Our target is the ricin B lectin domain-containing protein from Tulosesus angulatus.

Target sequence: MQFTNFTWALLLAAATTLVSAQTSQVNGTAIHFNGDRTMVVSLNTNPHTGSGNGVAVQLRAAIPDGQQGEGAQRWIINRGPTKVKLGVSTGIEYCLDAGATPTNGTQMKLWQCYDNLPAQAWYYTGDNRIALENQGFCLDLPNGNVAAGQTLQIWACATGNTNQIWTL

Starting minibinder: MSELEEAFEVLEELIEVFKRVSRELKRKVESGEPVSDEDIDEFVDAGGFVEHQASIVKWLAKKAQ

Predicted starting complex, target first:
């Protein structure tokens, strides 16, 4: 009589249902500048210990999937109306934030997410711009200067301005 | 805790940061210690963060109407 391996079958089934990967999984995707797979929207800090209100959002060199620090560069973003939310969460969710009074050159920062806050309400356009919804400003690389450490800004949306093109 | 209550708590934290940064800048000025552009930027940023969080509190309070 063969011992029915009820215990191992249960272990296999249980192992397939766990979504406890918060410590080993990074949500979201990289946001690349103008099709340049080497340059991405990023924090300059460790997102687990250095996320906070006012942390700058910059252009930085891409960190490959599975490498230390990738969580600084992973965003939850959708086509159309969207937040641009940091994929790492430690109990507080952080969003790309344009401030209460956005103007040309307003620098991008991380801020705690709030529902329906205009400063955090973006639109990801079909032509790959990340526009501040109904405000006429787009996420913009200052002067098109492709260098790590550039703090991103908003600027008046302009069709064909490649400084405002962001691909996933 | 409600979103509005959390927003007020964040505002209080930012006010305390602004107070510390303001005192440090004042100390440098009064002592004659050099004041860098970074010192000024930190002071201005801390004040701007209070303003931004106050605008969030305003938005949330008006939504509750």
């Amino acid at each position: 009589m063969q011992f029915t391996n009820f215990t191992w079958a249960l272990l296999l089934a249980a192992a397939t249902t766990l979504v406890s990967a918060q410590t080993s999984q990074v949500n979201g995707t990289a946001i690349h500048f103008n099709g340049d797979r080497t340059m991405v929207v990023s924090l300059n800090t460790n997102p687990h210990t250095g996320s906070g209100n006012g942390v700058a959002v910059q252009l930085r060199a891409a960190i490959p999937d599975g490498q230390q620090g990738e969580g600084a560069q992973r965003w939850i973003i959708n086509r159309g109306p969207t937040k641009v939310k940091l994929g790492v969460s430690t109990g507080i969710e952080y969003c790309l934030d344009a401030g209460a009074t956005p103007t040309n050159g307003t620098q991008m920062k991380l801020w705690q997410c709030y529902d329906n806050l205009p400063a955090q309400a973006w639109y990801y356009t079909g032509d790959n711009r990340i526009a501040l919804e109904n405000q006429g400003f787009c996420l913009d690389l200052p002067n098109g200067n492709v260098a790590a450490g550039q703090t991103l800004q908003i600027w008046a949306c302009a069709t064909g301005n490649t400084n405002q093109i962001w691909t996933l | 805790m409600s979103e509005l209550e959390e927003a007020f708590e964040v505002l209080e934290e930012l006010i305390e940061v602004f107070k510390r940064v303001s005192r440090e800048l004042k100390r440098k000025v009064e002592s004659g210690e050099p004041v860098s552009d970074e010192d000024i930027d930190e002071f201005v940023d801390a004040g701007g963060f209070v303003e931004h969080q106050a605008s969030i509190v305003k938005w949330l309070a008006k939504k509750a109407q």

Every structure and outcome here is a computer prediction, not a measurement.

We begin with I56R. Ile56, on the binder's second helix, rests against the target's Trp111, Tyr114 and Leu117. Carrying I56R, the modelled complex appears far less stable than with the parent sequence, so Ile56 stays. The model cannot place this variant reliably; presumably a long, charged arginine suits that hydrophobic patch poorly.

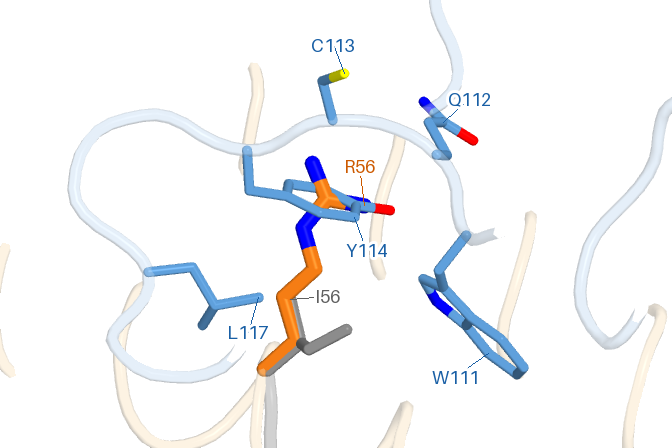
I56R laid onto the earlier design's pose near Trp111, Tyr114 and Leu117, with the old side chain gray, the new one orange and target residues blue. In every panel, a dashed line is a polar contact in that particular model; only those that persist from model to model count as bonds in the text.

Next come E6R and F49N together. Glu6, on the first helix, grazes the target's Gln112, while Phe49, on the second, lies against its Gly54 and Trp111. Per the model, the pair probably boosts affinity, and both mutations join the parent sequence. Arg6 hydrogen-bonds to the backbone of the target's Cys113 and leans on Tyr114, while Asn49 keeps only Trp111. Arginine's reach may help, but we cannot divide the credit.

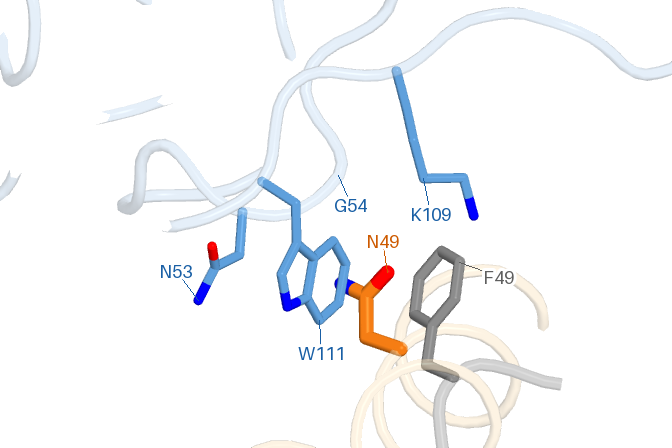
F49N beside the target's Asn53, Gly54, Lys109 and Trp111.

Now take A7F with H52M. The binder's Ala7 touches the target's Tyr114; His52 hydrogen-bonds to its Asp97 and contacts Lys109 and Trp111. Introducing these mutations sharply decreases predicted affinity, and we keep neither. No dependable pose emerges. Phenylalanine may crowd Tyr114, and methionine cannot replace that hydrogen bond, so either could be responsible.

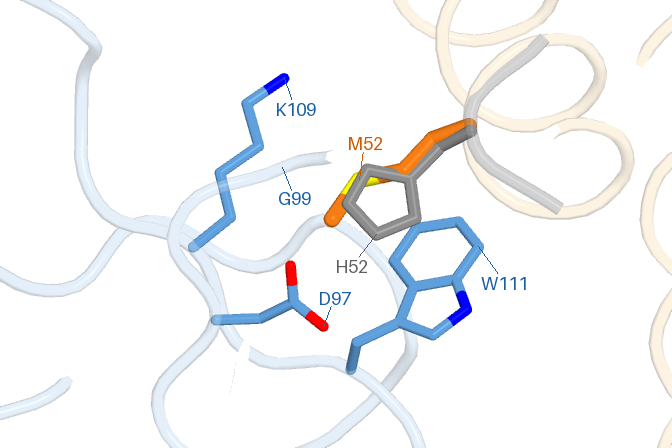
H52M near the target's Asp97, Lys109 and Trp111.

D41N alters a second-helix aspartate that only brushes the target's His48. The prediction shows essentially no change from the parent sequence, which stands. Asn41 makes no lasting contact, suggesting that this peripheral charge matters little.

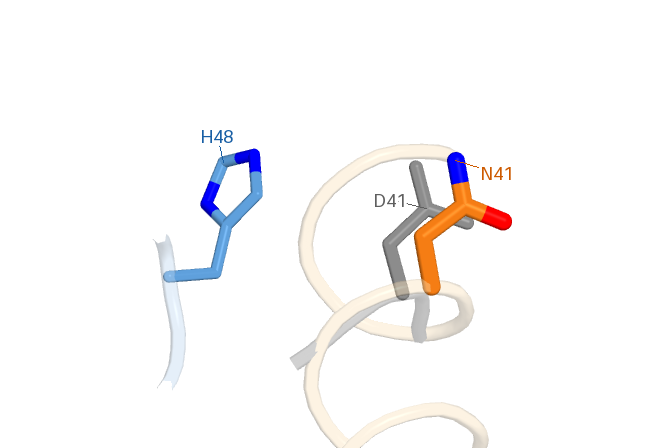
D41N and the target's His48.

One turn along, D45I replaces another aspartate that skims the target's His48. As I read the prediction, this is a loss for binding, and Asp45 stays. Ile45 finds no steady partner, although the binder's His52 picks up the target's Gly99. These contacts do not explain the decline.

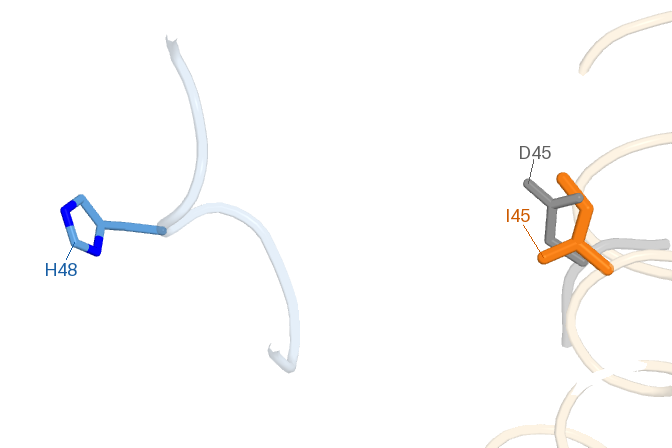
D45I and the target's His48.

A7G removes the binder's methyl group that sits against the target's Tyr114. The computed verdict is a probable improvement, and Gly7 enters the parent sequence. Glycine now hardly meets the ring. Since it usually destabilizes helices, my tentative inference is that the extra room lets Tyr114 settle better among neighboring binder residues.

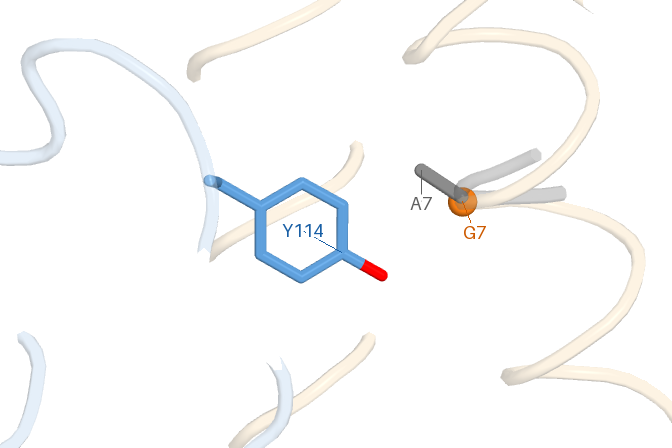
A7G next to the target's Tyr114.

D45T returns to the aspartate at the fringe of the target's His48. With threonine there, the modelled complex appears much less stable than with the parent sequence, so we discard it. Thr45 has no persistent contact, and the binder's His52 again gains the target's Gly99. The contacts leave this unexplained, but both replacements remove a negative charge and put a beta-branched residue into a helix; either might be costly.

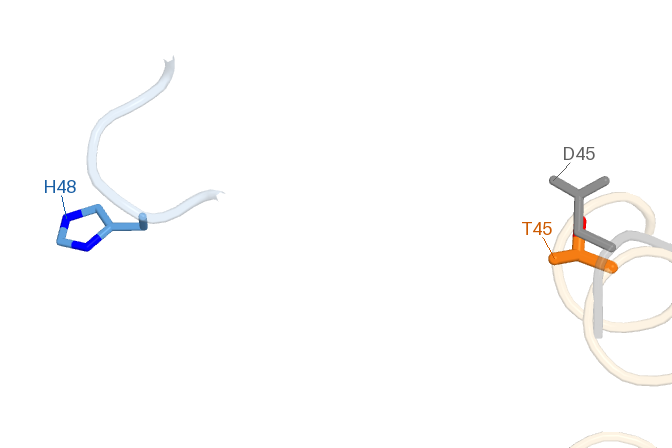
D45T and the target's His48.

Consider E3L. The binder's Glu3, in the first helix, lies against the target's Tyr114 and Asp115 and hydrogen-bonds to the Asp115 backbone, despite their like charges. According to the model, E3L probably lowers affinity, so Glu3 remains. Leu3 makes no steady contact, and the binder's Arg6 loses Cys113 and Tyr114 too. Glutamate's hydrogen bond may anchor this whole end of the helix.

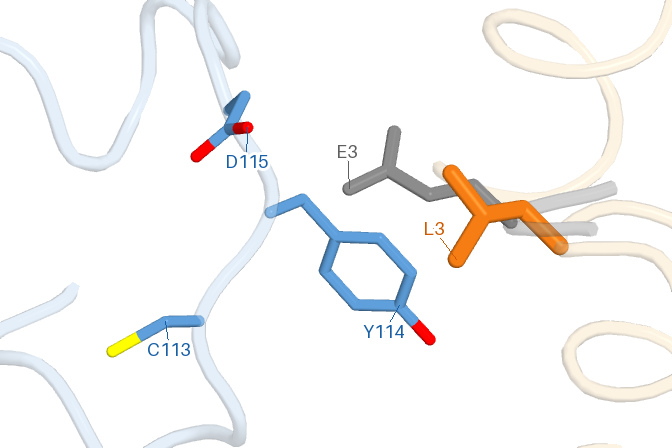
E3L near the target's Cys113, Tyr114 and Asp115.

The next variant combines L14Y and E42L. Leu14, on the first helix, meets the target's Trp111, and Glu42, on the second, lightly touches its His48. Introducing the pair greatly decreases predicted affinity, and both are dropped. The binder's position becomes uncertain. Tyrosine could be too bulky beside Trp111, or the lost glutamate could matter; this variant cannot separate them.

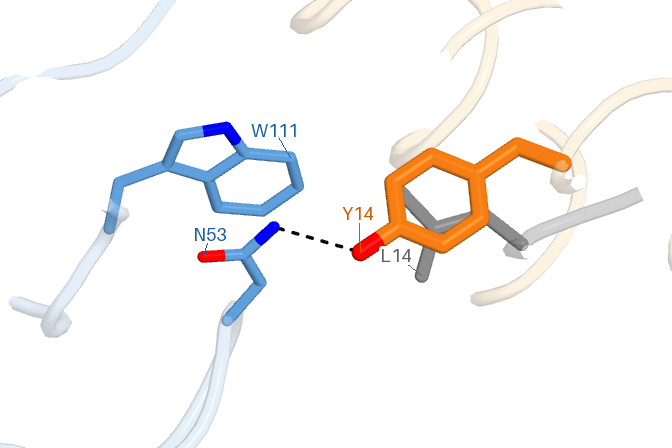
L14Y beside the target's Asn53 and Trp111.

I56T puts a smaller, polar residue where the binder's isoleucine spans the target's Trp111, Tyr114 and Leu117. The prediction is a large regression from the parent sequence, which keeps Ile56. Thr56 retains Tyr114 and Leu117 but loses Trp111. Taken with the arginine result, this suggests the site needs both nonpolar character and enough bulk.

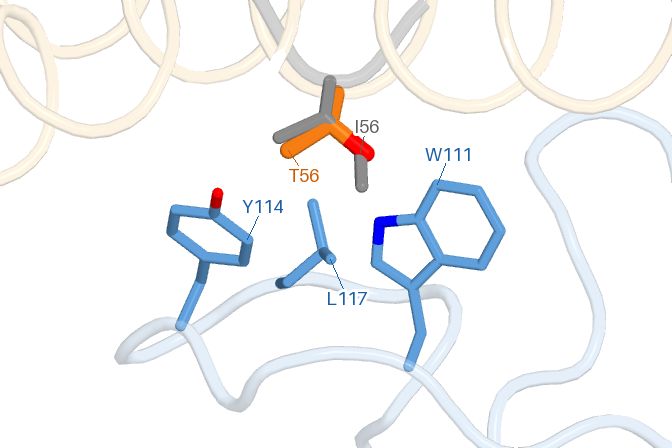
I56T among the target's Trp111, Tyr114 and Leu117.

S55N changes the neighboring binder serine, which only just reaches the target's Ala100. To my eye, the prediction makes this a non-event for binding, and Ser55 stays. Asn55 sits more fully against Ala100, and the binder's His52 adds the target's Gly99. Apparently, more contact need not mean more benefit.

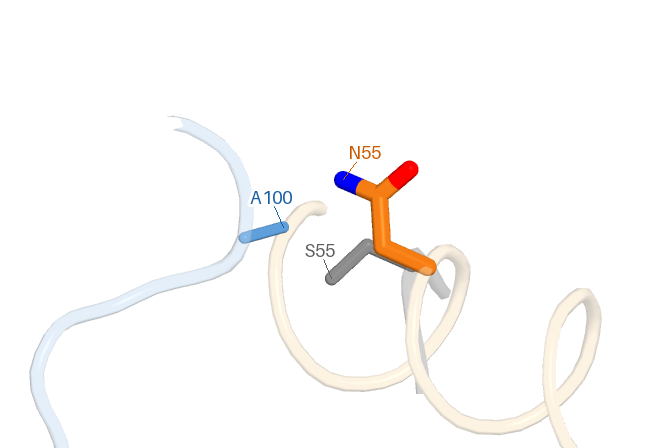
S55N next to the target's Ala100.

Now we pair L14I with I56A. Both original binder residues touch the target's Trp111, and Ile56 also meets Tyr114 and Leu117. The computed verdict is a probable severe impairment, so neither is retained. The model settles on no trustworthy arrangement. Alanine would leave a gap, consistent with the threonine result, but the changed branching at position 14 may also contribute.

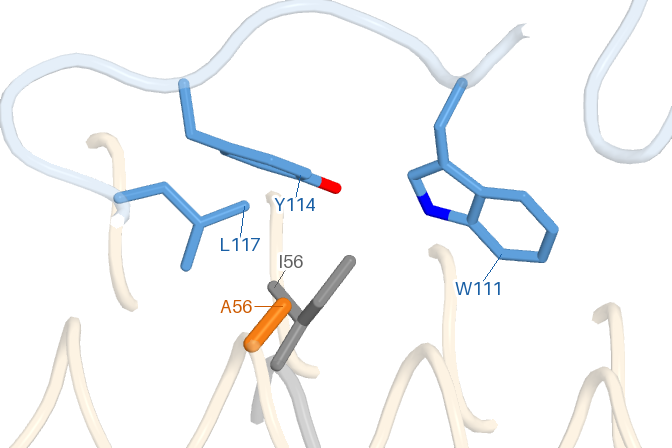
I56A facing the target's Trp111, Tyr114 and Leu117.

R6M and L14P both alter the first helix, where Arg6 engages the target's Cys113 backbone and Tyr114, and Leu14 its Trp111. Carrying them, the modelled complex appears far less stable, and the parent sequence stands. Neither new residue holds a contact, and the binder's Glu3 loses Tyr114 and Asp115. New contacts from the binder's Val10, Asn49 and His52, to the target's Gln112, Lys109 and Gly99 respectively, do not compensate. Proline may distort the helix, and methionine lacks arginine's hydrogen-bond donors, so the blame could be shared.

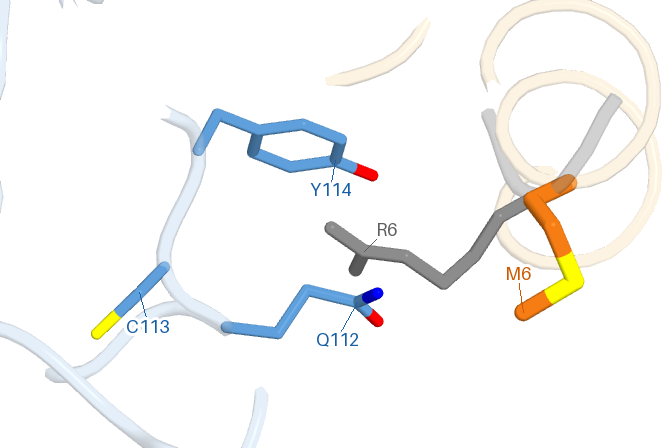
R6M near the target's Gln112, Cys113 and Tyr114.

E3K reverses the charge of the binder glutamate that touches the target's Tyr114 and hydrogen-bonds to the backbone of its acidic Asp115. Per the model, this probably lowers affinity a great deal, and we keep Glu3. Lys3 does form a salt bridge with Asp115, but the backbone bond and Tyr114 contact vanish, and Arg6 lets go of the target, as it does with leucine here. That network seems worth more than an exposed charge pair.

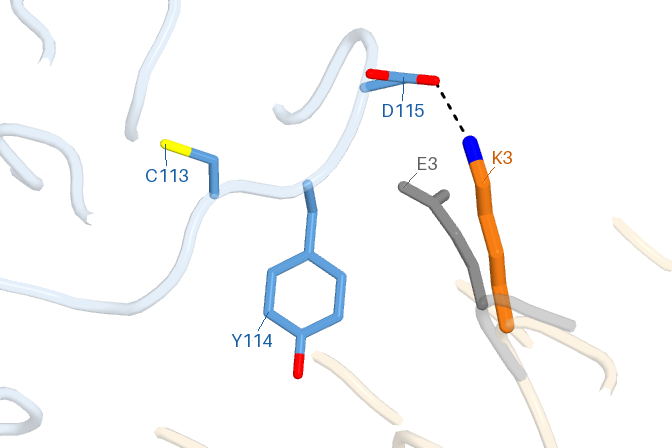
E3K near the target's Cys113, Tyr114 and Asp115.

H52Y replaces the second-helix histidine that hydrogen-bonds to the target's Asp97 and rests against its Lys109 and Trp111. Introducing it increases predicted affinity, and Tyr52 joins the parent sequence. Tyrosine preserves all those interactions and extends to the target's Gly99 and Ala100. The larger ring likely fills this site better while still offering Asp97 a donor.

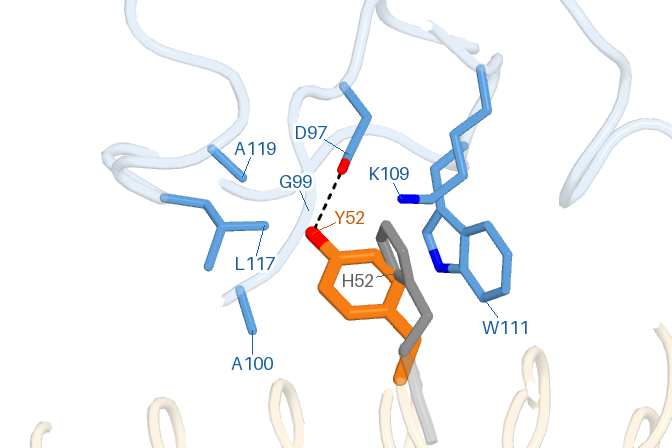
H52Y among the target's Asp97, Gly99, Ala100, Lys109 and Trp111.

V10M lengthens a first-helix valine in glancing contact with the target's Asn53, Gln112 and Tyr114. The prediction is a regression from the parent sequence, so Val10 stays. Met10 settles against Asn53, while the binder's Arg6 loses Tyr114. Perhaps the longer side chain nudges the helix out of place.

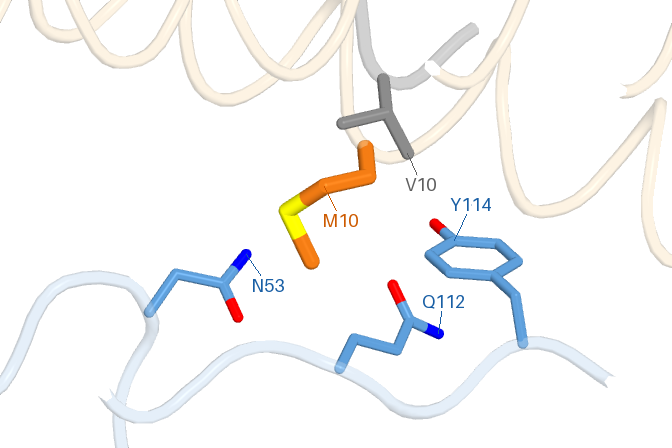
V10M near the target's Asn53, Gln112 and Tyr114.

Our best design therefore carries E6R, A7G, F49N and H52Y. It is predicted to bind far better than the start, and the model is confident in its interface.

Final sequence: MSELERGFEVLEELIEVFKRVSRELKRKVESGEPVSDEDIDEFVDAGGNVEYQASIVKWLAKKAQ

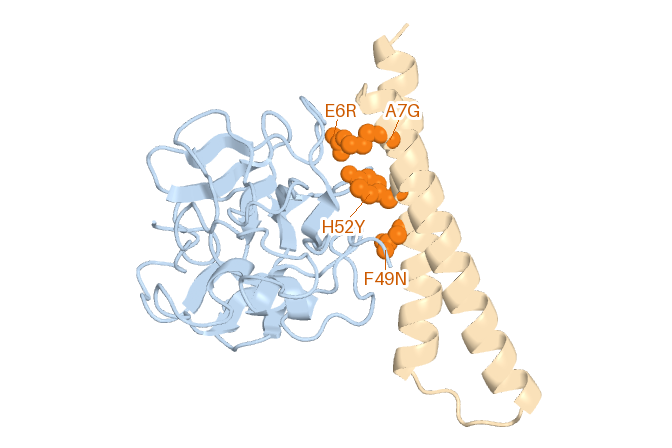
The final complex, with the target pale blue, the binder pale orange and side chains that differ from the start as orange spheres.

So what does this target want? The predictions favor nonpolar cover over its Trp111, Tyr114 and Leu117, centered on the binder's Ile56 and flanked by Leu14, Trp59 and Leu60. They favor an aromatic hydrogen-bond donor at binder position 52, with tyrosine reaching the target's Asp97. The binder's Gln53 also hydrogen-bonds to Trp111 and Tyr114, though, like Trp59 and Leu60, it is untested here.

On the first helix, they favor Glu3 and Arg6 gripping the target's backbone at Asp115 and Cys113, with glycine at position 7 and compact valine at 10. Arg6 and Asn49 are supported only as a pair, while binder positions 41 and 55 both tolerate asparagine.

The predictions argue against shrinking or charging Ile56, swapping Asp45 for a neutral beta-branched residue, and trading Glu3's backbone bond for a salt bridge. Changing Leu14 also looks risky, although every such variant carries a second mutation.